Antibody Substitutions at the Surface of a DUF551 Protein

A lone tryptophan, set in a loop among charged residues, marked the binding site on the target, a DUF551 domain-containing protein from a marine sediment metagenome. The binder was an antibody Fv.

Target sequence: MNECKWISADHLPPNVDYGWSDRVLICQFKPGDLHPMLLLASYNFPSGEWRSAMGIIENVTHWQPLPDYPREEGR

Starting binder: VH: EVQLVESGGGLVQPGGSLRLSCAASGFTFSISDMHWVRQAPGKGLEWVAYINVFTSVTSYADSVKGRFTISADTSKNTAYLQMNSLRAEDTAVYYCARQAIRPRPGGRGKMSDALAYWGQGTLVTVSS VL: DIQMTQSPSSLSASVGDRVTITCRASQSISNFLAWYQQKPGKAPKLLIYSASSLQSGVPSRFSGSRSGTDFTLTISSLQPEDFATYYCQQYFSMPYTFGQGTKVEIK

The predicted pose of the binder on its target:
């Protein structure tokens, strides 16, 4: 399967940095939204909160890992 | 080594427009949280604008909403600040800044942290 | 918006002095507080992130602490290169906001 699949936020990303997950792409559906907002965020295990540069992100429904960065030949 | 280089500052009349550039190197630009912060002569620091390069999500200070637009071009590793309808109170040194991302094996970094990397700034003067 | 009230606005000190600068947030910002140093004509430099964590390459004489919404930057023994203006900044939520700054001058 070549497409990334959304993972339900019921299954959290791994705790990889002293209580934080890696940054992942999240899907936020606020009440009343027709379409989600996509954000880069990390999960904080001690607080139980998703967080981006903008602040605490509520209504996270799904997430997926970030794609790997491109690699140049000869690197 | 992280480097940020601002350019595009200058003298402009009130109501005029100017585009600032922030050329970036030494980090993964495509997933970065980038900011503009300004400092009027002899004054303190004021946050202006934010973009996440990957999602294109933006945020602005109330003092610039509707007049300024932050953008990014991943093919050039450059963030921009388009400033329209300039006013005398927009006179300042404009810095671009990047939030810290901690490197790890296999990861893209963790949650965005404080503004760890700053350019040297570019002066914008709005003179009536 | 979250206001950051920084004090004092200026202080005079001698090399070797212990210097304390405080910053108060108008509401809870958890540990999302940074301290920056700025010298004339230069960009700000990050000293402390997450209220108390020392940025890489910053001397250990700098430290930060938190008590509720009160934050403190301490320079344990002031050095000649530490005469500068210091800013606190919250990054808990946007808009990000800075304190007014504290100018540390040579006595």
């Amino acid at each position: 399967m070549n497409e990334c699949k959304w993972i339900s936020a019921d299954h959290l990303p791994p705790n990889v940095d002293y209580g934080w997950s890696d940054r992942v792409l999240i899907c936020q559906f606020k009440p009343g939204d027709l379409h989600p907002m996509l954000l880069l965020a990390s999960y904080n295990f001690p607080s139980g909160e998703w967080r981006s540069a903008m602040g605490i992100i509520e209504n996270v429904t799904h997430w997926q890992p970030l794609p790997d960065y491109p690699r140049e030949e000869g690197r | 080594e992280v480097q940020l280089v601002e350019s595009g500052g200058g003298l402009v009349q009130p109501g005029g427009s100017l585009r600032l550039s922030c050329a970036a190197s030494g980090f993964t630009f495509s997933i970065s949280d980038m900011h503009w912060v300004r400092q009027a002569p002899g004054k303190g620091l004021e946050w202006v604008a934010y973009i996440n390069v990957f999602t294109s999500v933006t945020s602005y200070a109330d003092s610039v909403k509707g007049r300024f637009t932050i953008s990014a071009d991943t093919s050039k590793n450059t963030a921009y600040l388009q400033m329209n309808s300039l006013r005398a109170e927009d006179t300042a040194v404009y810095y671009c800044a990047r939030q810290a991302i901690r490197p790890r094996p296999g990861g893209r970094g963790k949650m965005s942290d404080a503004l760890a990397y700053w350019g040297q700034g570019t002066l914008v003067t709005v003179s009536s | 918006d979250i206001q950051m009230t920084q004090s004092p606005s200026s202080l005079s000190a001698s090399v070797g002095d212990r210097v304390t600068i405080t910053c108060r947030a108008s509401q809870s910002i958890s540990n999302f507080l940074a301290w920056y140093q700025q010298k004339p004509g230069k960009a700000p430099k990050l000293l402390i992130y997450s209220a108390s964590s020392l940025q890489s390459g910053v001397p250990s004489r700098f430290s930060g602490s938190r008590s509720g919404t009160d934050f403190t930057l301490t320079i344990s023994s002031l050095q000649p290169e530490d005469f500068a203006t210091y800013y606190c900044q919250q990054y808990f939520s946007m808009p990000y906001t800075f304190g007014q700054g504290t100018k540390v001058e040579i006595k």

Every structure and binding outcome here was a computed prediction, not a measurement. HC and LC denote the binder's heavy and light chains, and numbering is sequential along each chain. Each design was made from, and compared with, the current lead, meaning the best binder up to that point.

Design 1. The substitution was T to I at HC position 55, in CDR-H2, where threonine lay against target strand residues L38, L39 and L40. With isoleucine introduced, the predicted verdict for binding was no change. Isoleucine kept only target L39, and several other HC contacts disappeared, so greater hydrophobicity apparently brought no better fit.

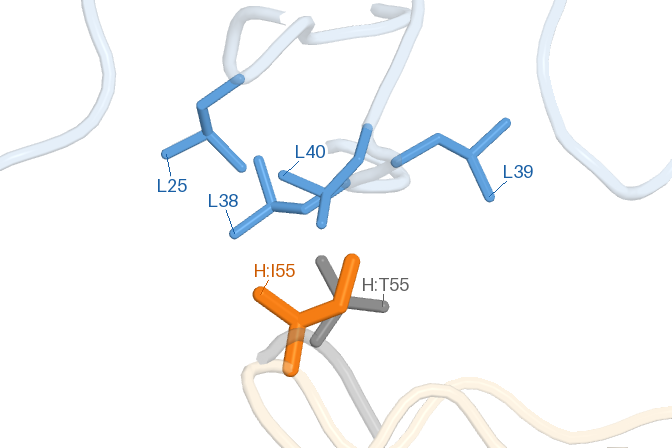
T (gray) to I (orange) at HC position 55, with target L25, L38, L39 and L40 in blue. Dashes in these pictures mark polar contacts in a single prediction; the text follows the consensus of the predictions, so the two can differ.

Design 2. F to D at LC position 32, in CDR-L1, replaced a ring resting on target R51. Where this substitution was made, predicted affinity fell steeply. No reliable bound arrangement emerged. Aspartate can pair with arginine, but a broad aromatic face probably suited this spot better.

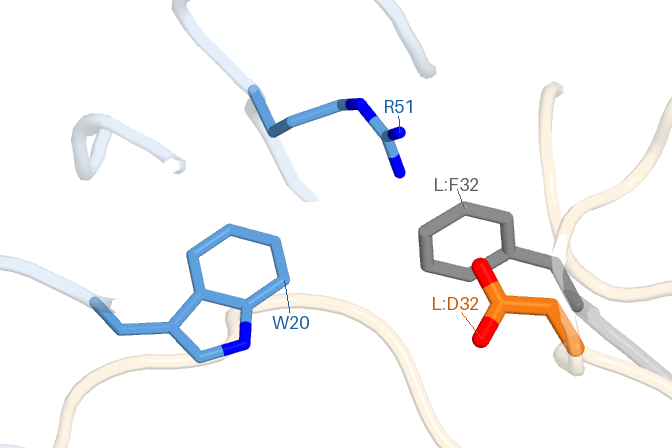
F to D at LC position 32, with target W20 and R51.

Design 3. I to T at HC position 101, in CDR-H3, altered a residue that only grazed target R23. With threonine in place, the modelled binder appeared to underperform the current lead. Threonine grazed the same arginine, so the contacts did not explain the loss.

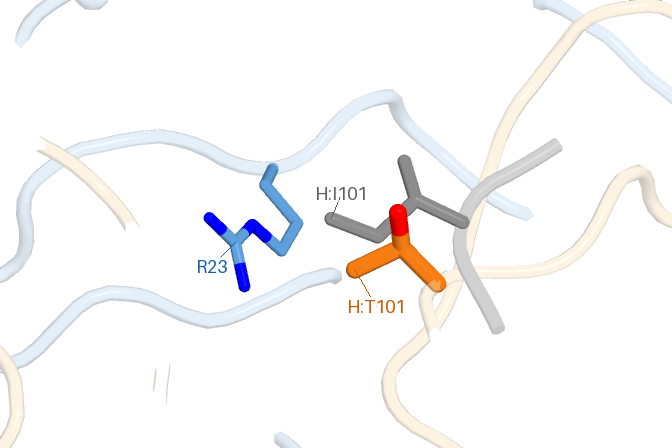
I to T at HC position 101, with target R23.

Design 4. S to W at HC position 112 enlarged a CDR-H3 residue touching target A53. The variant's predicted grip was no tighter or looser than before. Tryptophan spread across target R23, L40, A41, S52 and A53. Other contacts formed too, but HC I31, N52 and F54 each lost an interaction, suggesting that gains and losses cancelled.

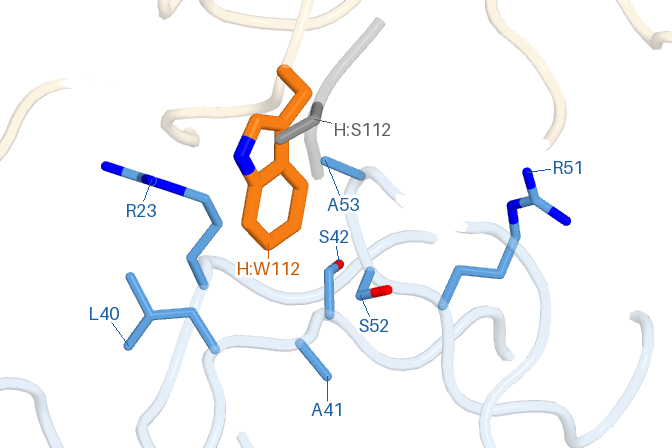
S to W at HC position 112, with target residues including R23, L40 and A53.

Design 5. G to W at HC position 109 added a side chain where CDR-H3 had brushed target D22 and R23. Versus the current lead, it was predicted to bind far worse. The complex could not be modelled with confidence. The loop may have needed glycine's small size or backbone freedom.

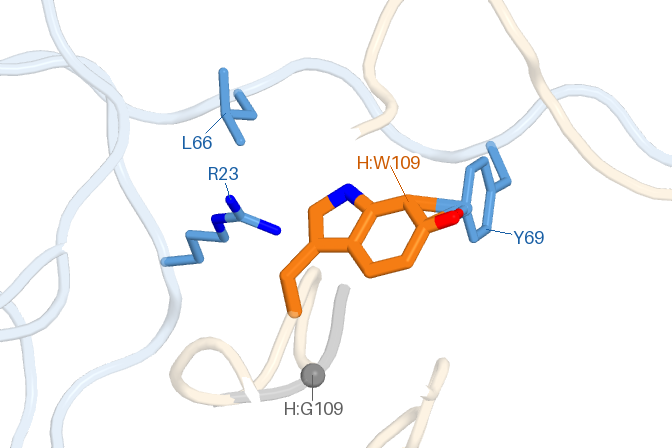
G to W at HC position 109, with target R23, L66 and Y69.

Design 6. M to R at LC position 94, in CDR-L3, replaced a methionine that nestled against target A53 and M54 and shared a backbone hydrogen bond with the latter. For predicted binding, the substitution was very harmful. The binder's placement became uncertain, perhaps because this nonpolar patch offered nothing to balance a charge.

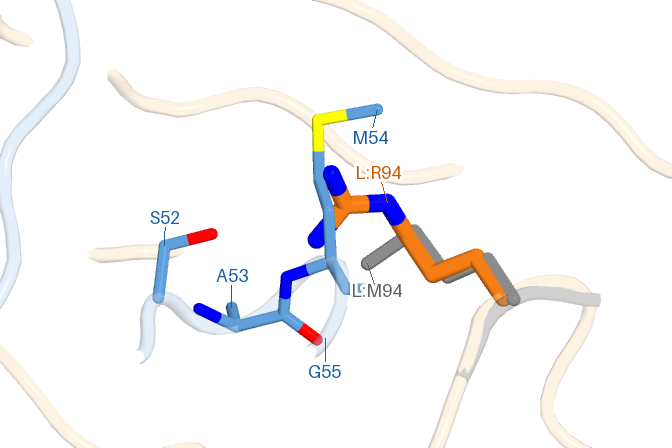
M to R at LC position 94, overlaid on the earlier pose, with target S52, A53, M54 and G55.

Design 7. F to E at LC position 32 exchanged the ring on target R51 for an acid longer than aspartate. The computed verdict for binding was severe impairment. Again no dependable pose emerged, suggesting that extra reach could not make a carboxylate stand in for the ring.

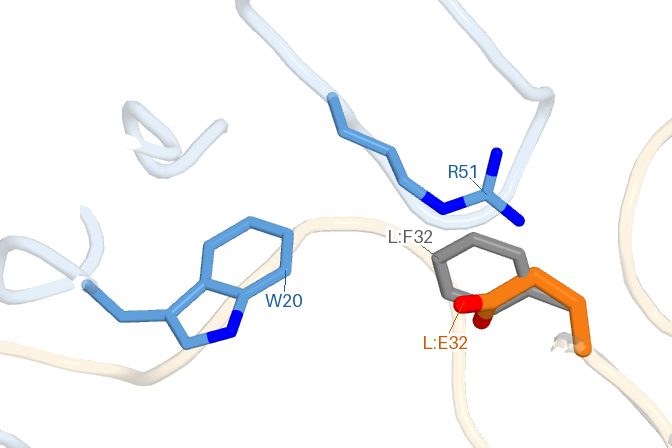
F to E at LC position 32, overlaid on the earlier pose, with target W20 and R51.

Design 8. K to H at HC position 110 replaced a CDR-H3 lysine that skimmed target D17, S21, R23 and S42. Where it was made, predicted affinity climbed, and this design became the current lead. Histidine hydrogen-bonded to target D17 and lay against both it and W20. Those contacts may have helped, as may simply removing a positive charge near target R23.

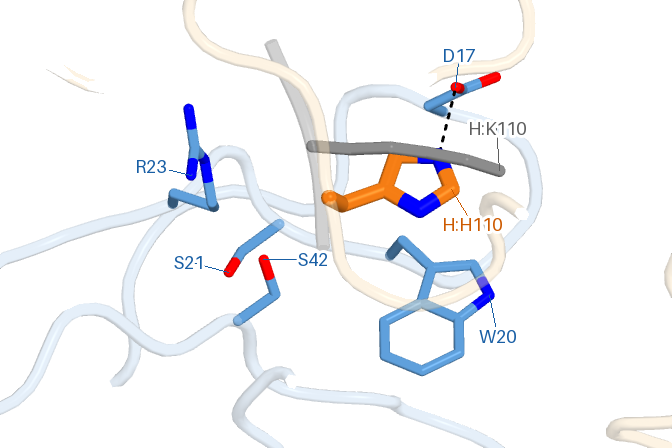
K to H at HC position 110, with target D17, W20, S21, R23 and S42.

Design 9. F to S at LC position 32 removed a ring that now touched target W20 as well as R51. With serine in place, the modelled binder fell far short of the current lead. Its pose was unresolved. Since serine is neutral, the likeliest problem shared with the two acids was loss of the large nonpolar ring.

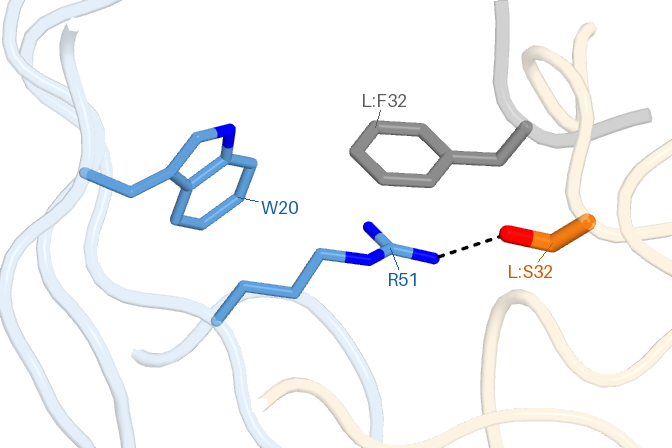
F to S at LC position 32, with target W20 and R51.

Design 10. S to T at HC position 112 added a methyl group to a serine now resting on target W20. The variant's computed grip was about as tight as before. Threonine made only glancing contact with that tryptophan, suggesting that close packing here mattered little.

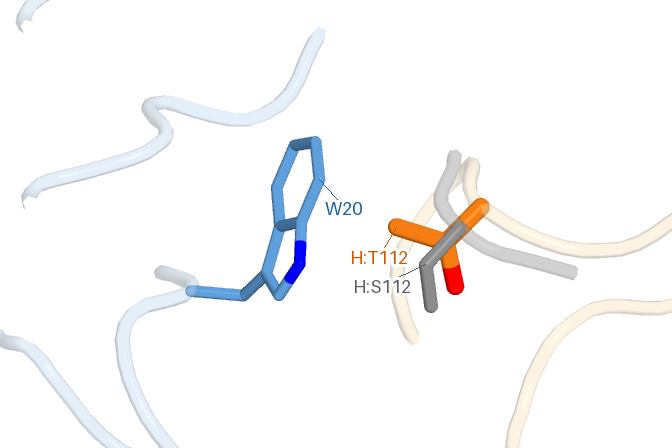
S to T at HC position 112, with target W20.

Design 11. N to Q at HC position 52 lengthened a CDR-H2 amide that touched target L40. Versus the current lead, it was predicted to bind better, and it was carried forward alongside HC H110. Glutamine contacted target L39 and L40 and hydrogen-bonded to the latter's backbone. Its extra methylene probably brought the amide within reach of the strand, although contacts elsewhere also shifted.

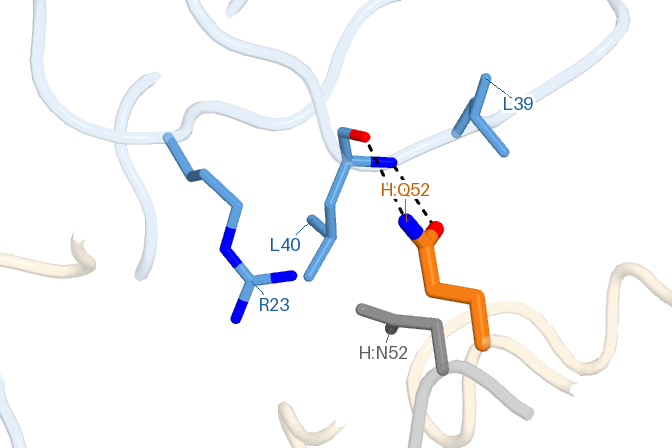
N to Q at HC position 52, with target R23, L39 and L40.

Design 12. F to W at LC position 92 enlarged a CDR-L3 residue that held target R51 through packing and a backbone hydrogen bond. For predicted binding, the substitution was inconsequential. Tryptophan kept both interactions and reached target I56, but LC F32 lost target W20, possibly offsetting the gain.

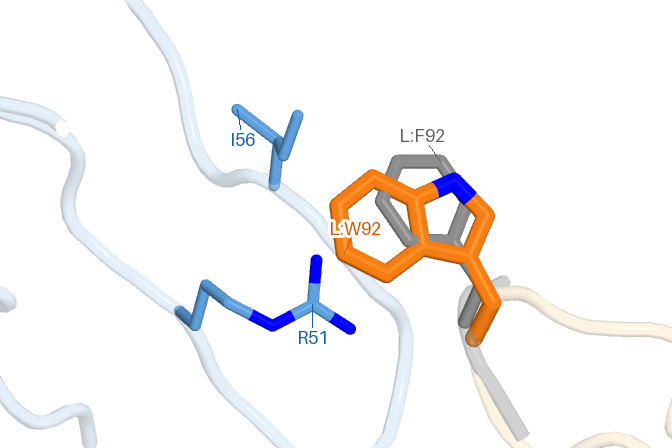
F to W at LC position 92, with target R51 and I56.

Design 13. R to S at HC position 104 shortened a CDR-H3 residue lying against target D17. With serine introduced, the predicted verdict was no change. Serine hydrogen-bonded to target D22. A salt bridge formed between HC R108 and target D68 while that between HC D33 and target R23 broke, apparently an even trade.

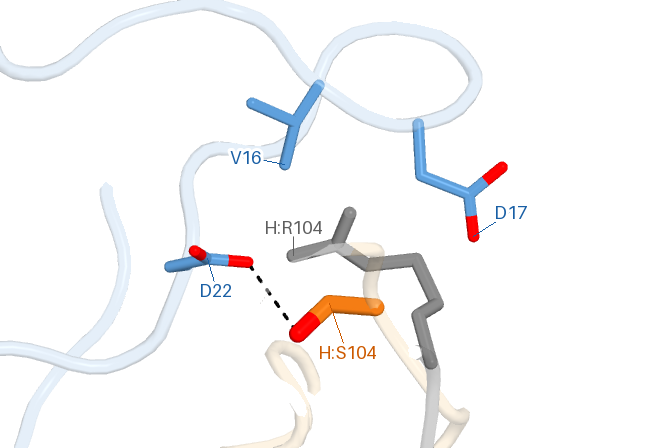
R to S at HC position 104, with target V16, D17 and D22.

Design 14. H to G at HC position 110 removed a histidine that by now only brushed target R23 and S42. Where it was made, predicted affinity was preserved. Glycine's backbone hydrogen-bonded to target R23, and HC R102 and R104 formed salt bridges with target D17. The earlier gain here may therefore have owed more to losing lysine than to acquiring histidine.

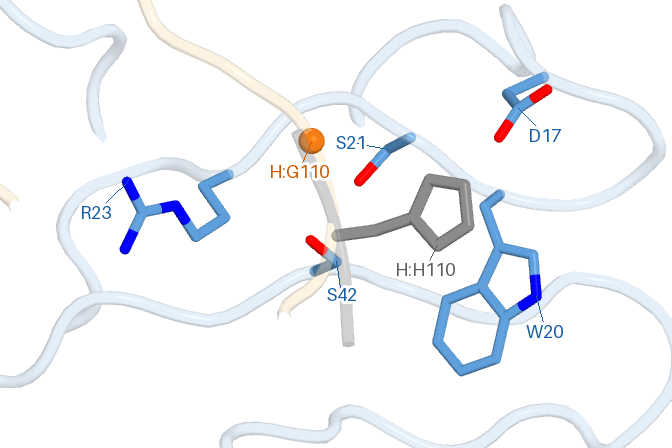
H to G at HC position 110, with target D17, W20, S21, R23 and S42.

Design 15. I to W at HC position 31, in CDR-H1, changed a residue that touched target Y69 and hydrogen-bonded through its backbone to target R23. With tryptophan in place, the modelled binder appeared to match the current lead. Both contacts survived and target L66 was added, perhaps balanced by HC V57 parting from target L39.

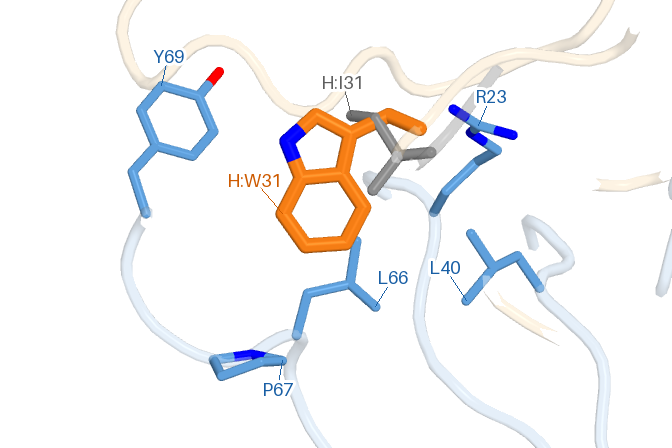
I to W at HC position 31, with target residues including R23, L66 and Y69.

Design 16. Q to R at HC position 52 replaced the glutamine that lay on target L39 and L40 and bonded to the strand backbone. The variant's predicted grip was far looser than before. No trustworthy pose was found. Arginine was probably too long, or its charge too costly, for a space that had accepted neutral amides.

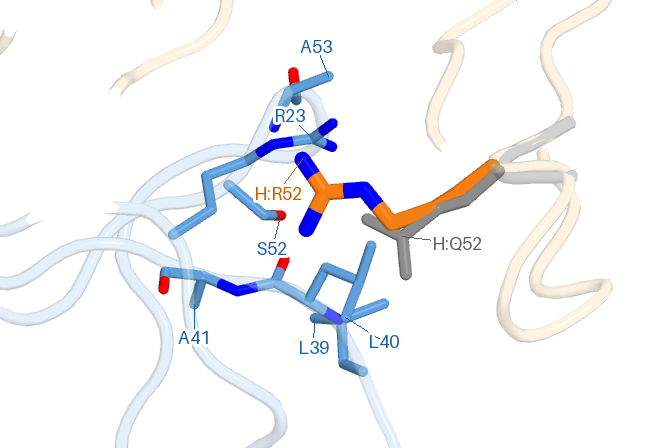
Q to R at HC position 52, overlaid on the earlier pose, with target residues including R23, L39 and L40.

Design 17. G to D at HC position 107 put an acid at a CDR-H3 site with no consistent target contact. Versus the current lead, it was predicted to bind about equally well. Aspartate touched target Y69, and HC R108 paired with target D68. These and other added contacts did not explain the lack of improvement.

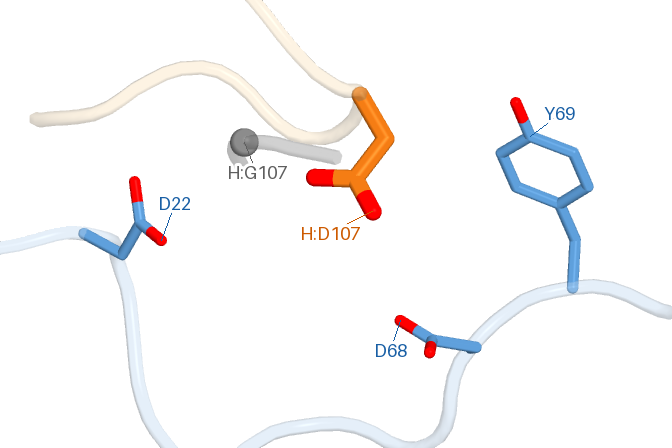
G to D at HC position 107, with target D22, D68 and Y69.

Design 11 was the best overall, combining K to H at HC position 110 with N to Q at HC position 52. No other substitution was kept. It was predicted to bind far better than the starting binder, with moderate confidence in its modelled interface.

Final binder: VH: EVQLVESGGGLVQPGGSLRLSCAASGFTFSISDMHWVRQAPGKGLEWVAYIQVFTSVTSYADSVKGRFTISADTSKNTAYLQMNSLRAEDTAVYYCARQAIRPRPGGRGHMSDALAYWGQGTLVTVSS VL: DIQMTQSPSSLSASVGDRVTITCRASQSISNFLAWYQQKPGKAPKLLIYSASSLQSGVPSRFSGSRSGTDFTLTISSLQPEDFATYYCQQYFSMPYTFGQGTKVEIK

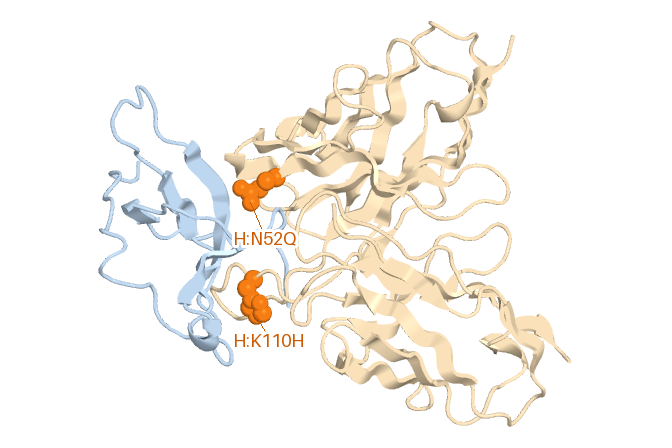
The final complex, with the target pale blue, the binder pale orange and the substituted side chains HC Q52 and H110 as orange spheres.

Overall, the predictions favored a binder that covered the target's nonpolar surface and hydrogen-bonded to its backbone. Along target M37 to L40, that meant glutamine at HC position 52, accompanied by HC F54, T55 and V57. Target A53 and M54 took uncharged partners, with HC Y50 and LC M94 packing there and LC Y96 bonding to the backbone. Target R51 was met by aromatic rings at LC positions 32 and 92, the former also covering target W20, while target R23 engaged HC D33, the HC I31 backbone and HC I101. Several of these positions were never varied, so their roles rested on modelled contacts alone.

At HC position 110, the predictions preferred histidine to lysine, and glycine later served as well as histidine. They disfavored serine or acids at LC position 32, arginine at LC position 94 or HC position 52, tryptophan at HC position 109 and threonine at HC position 101. Extra bulk at HC positions 31 and 112 or LC position 92 was tolerated but brought no predicted gain.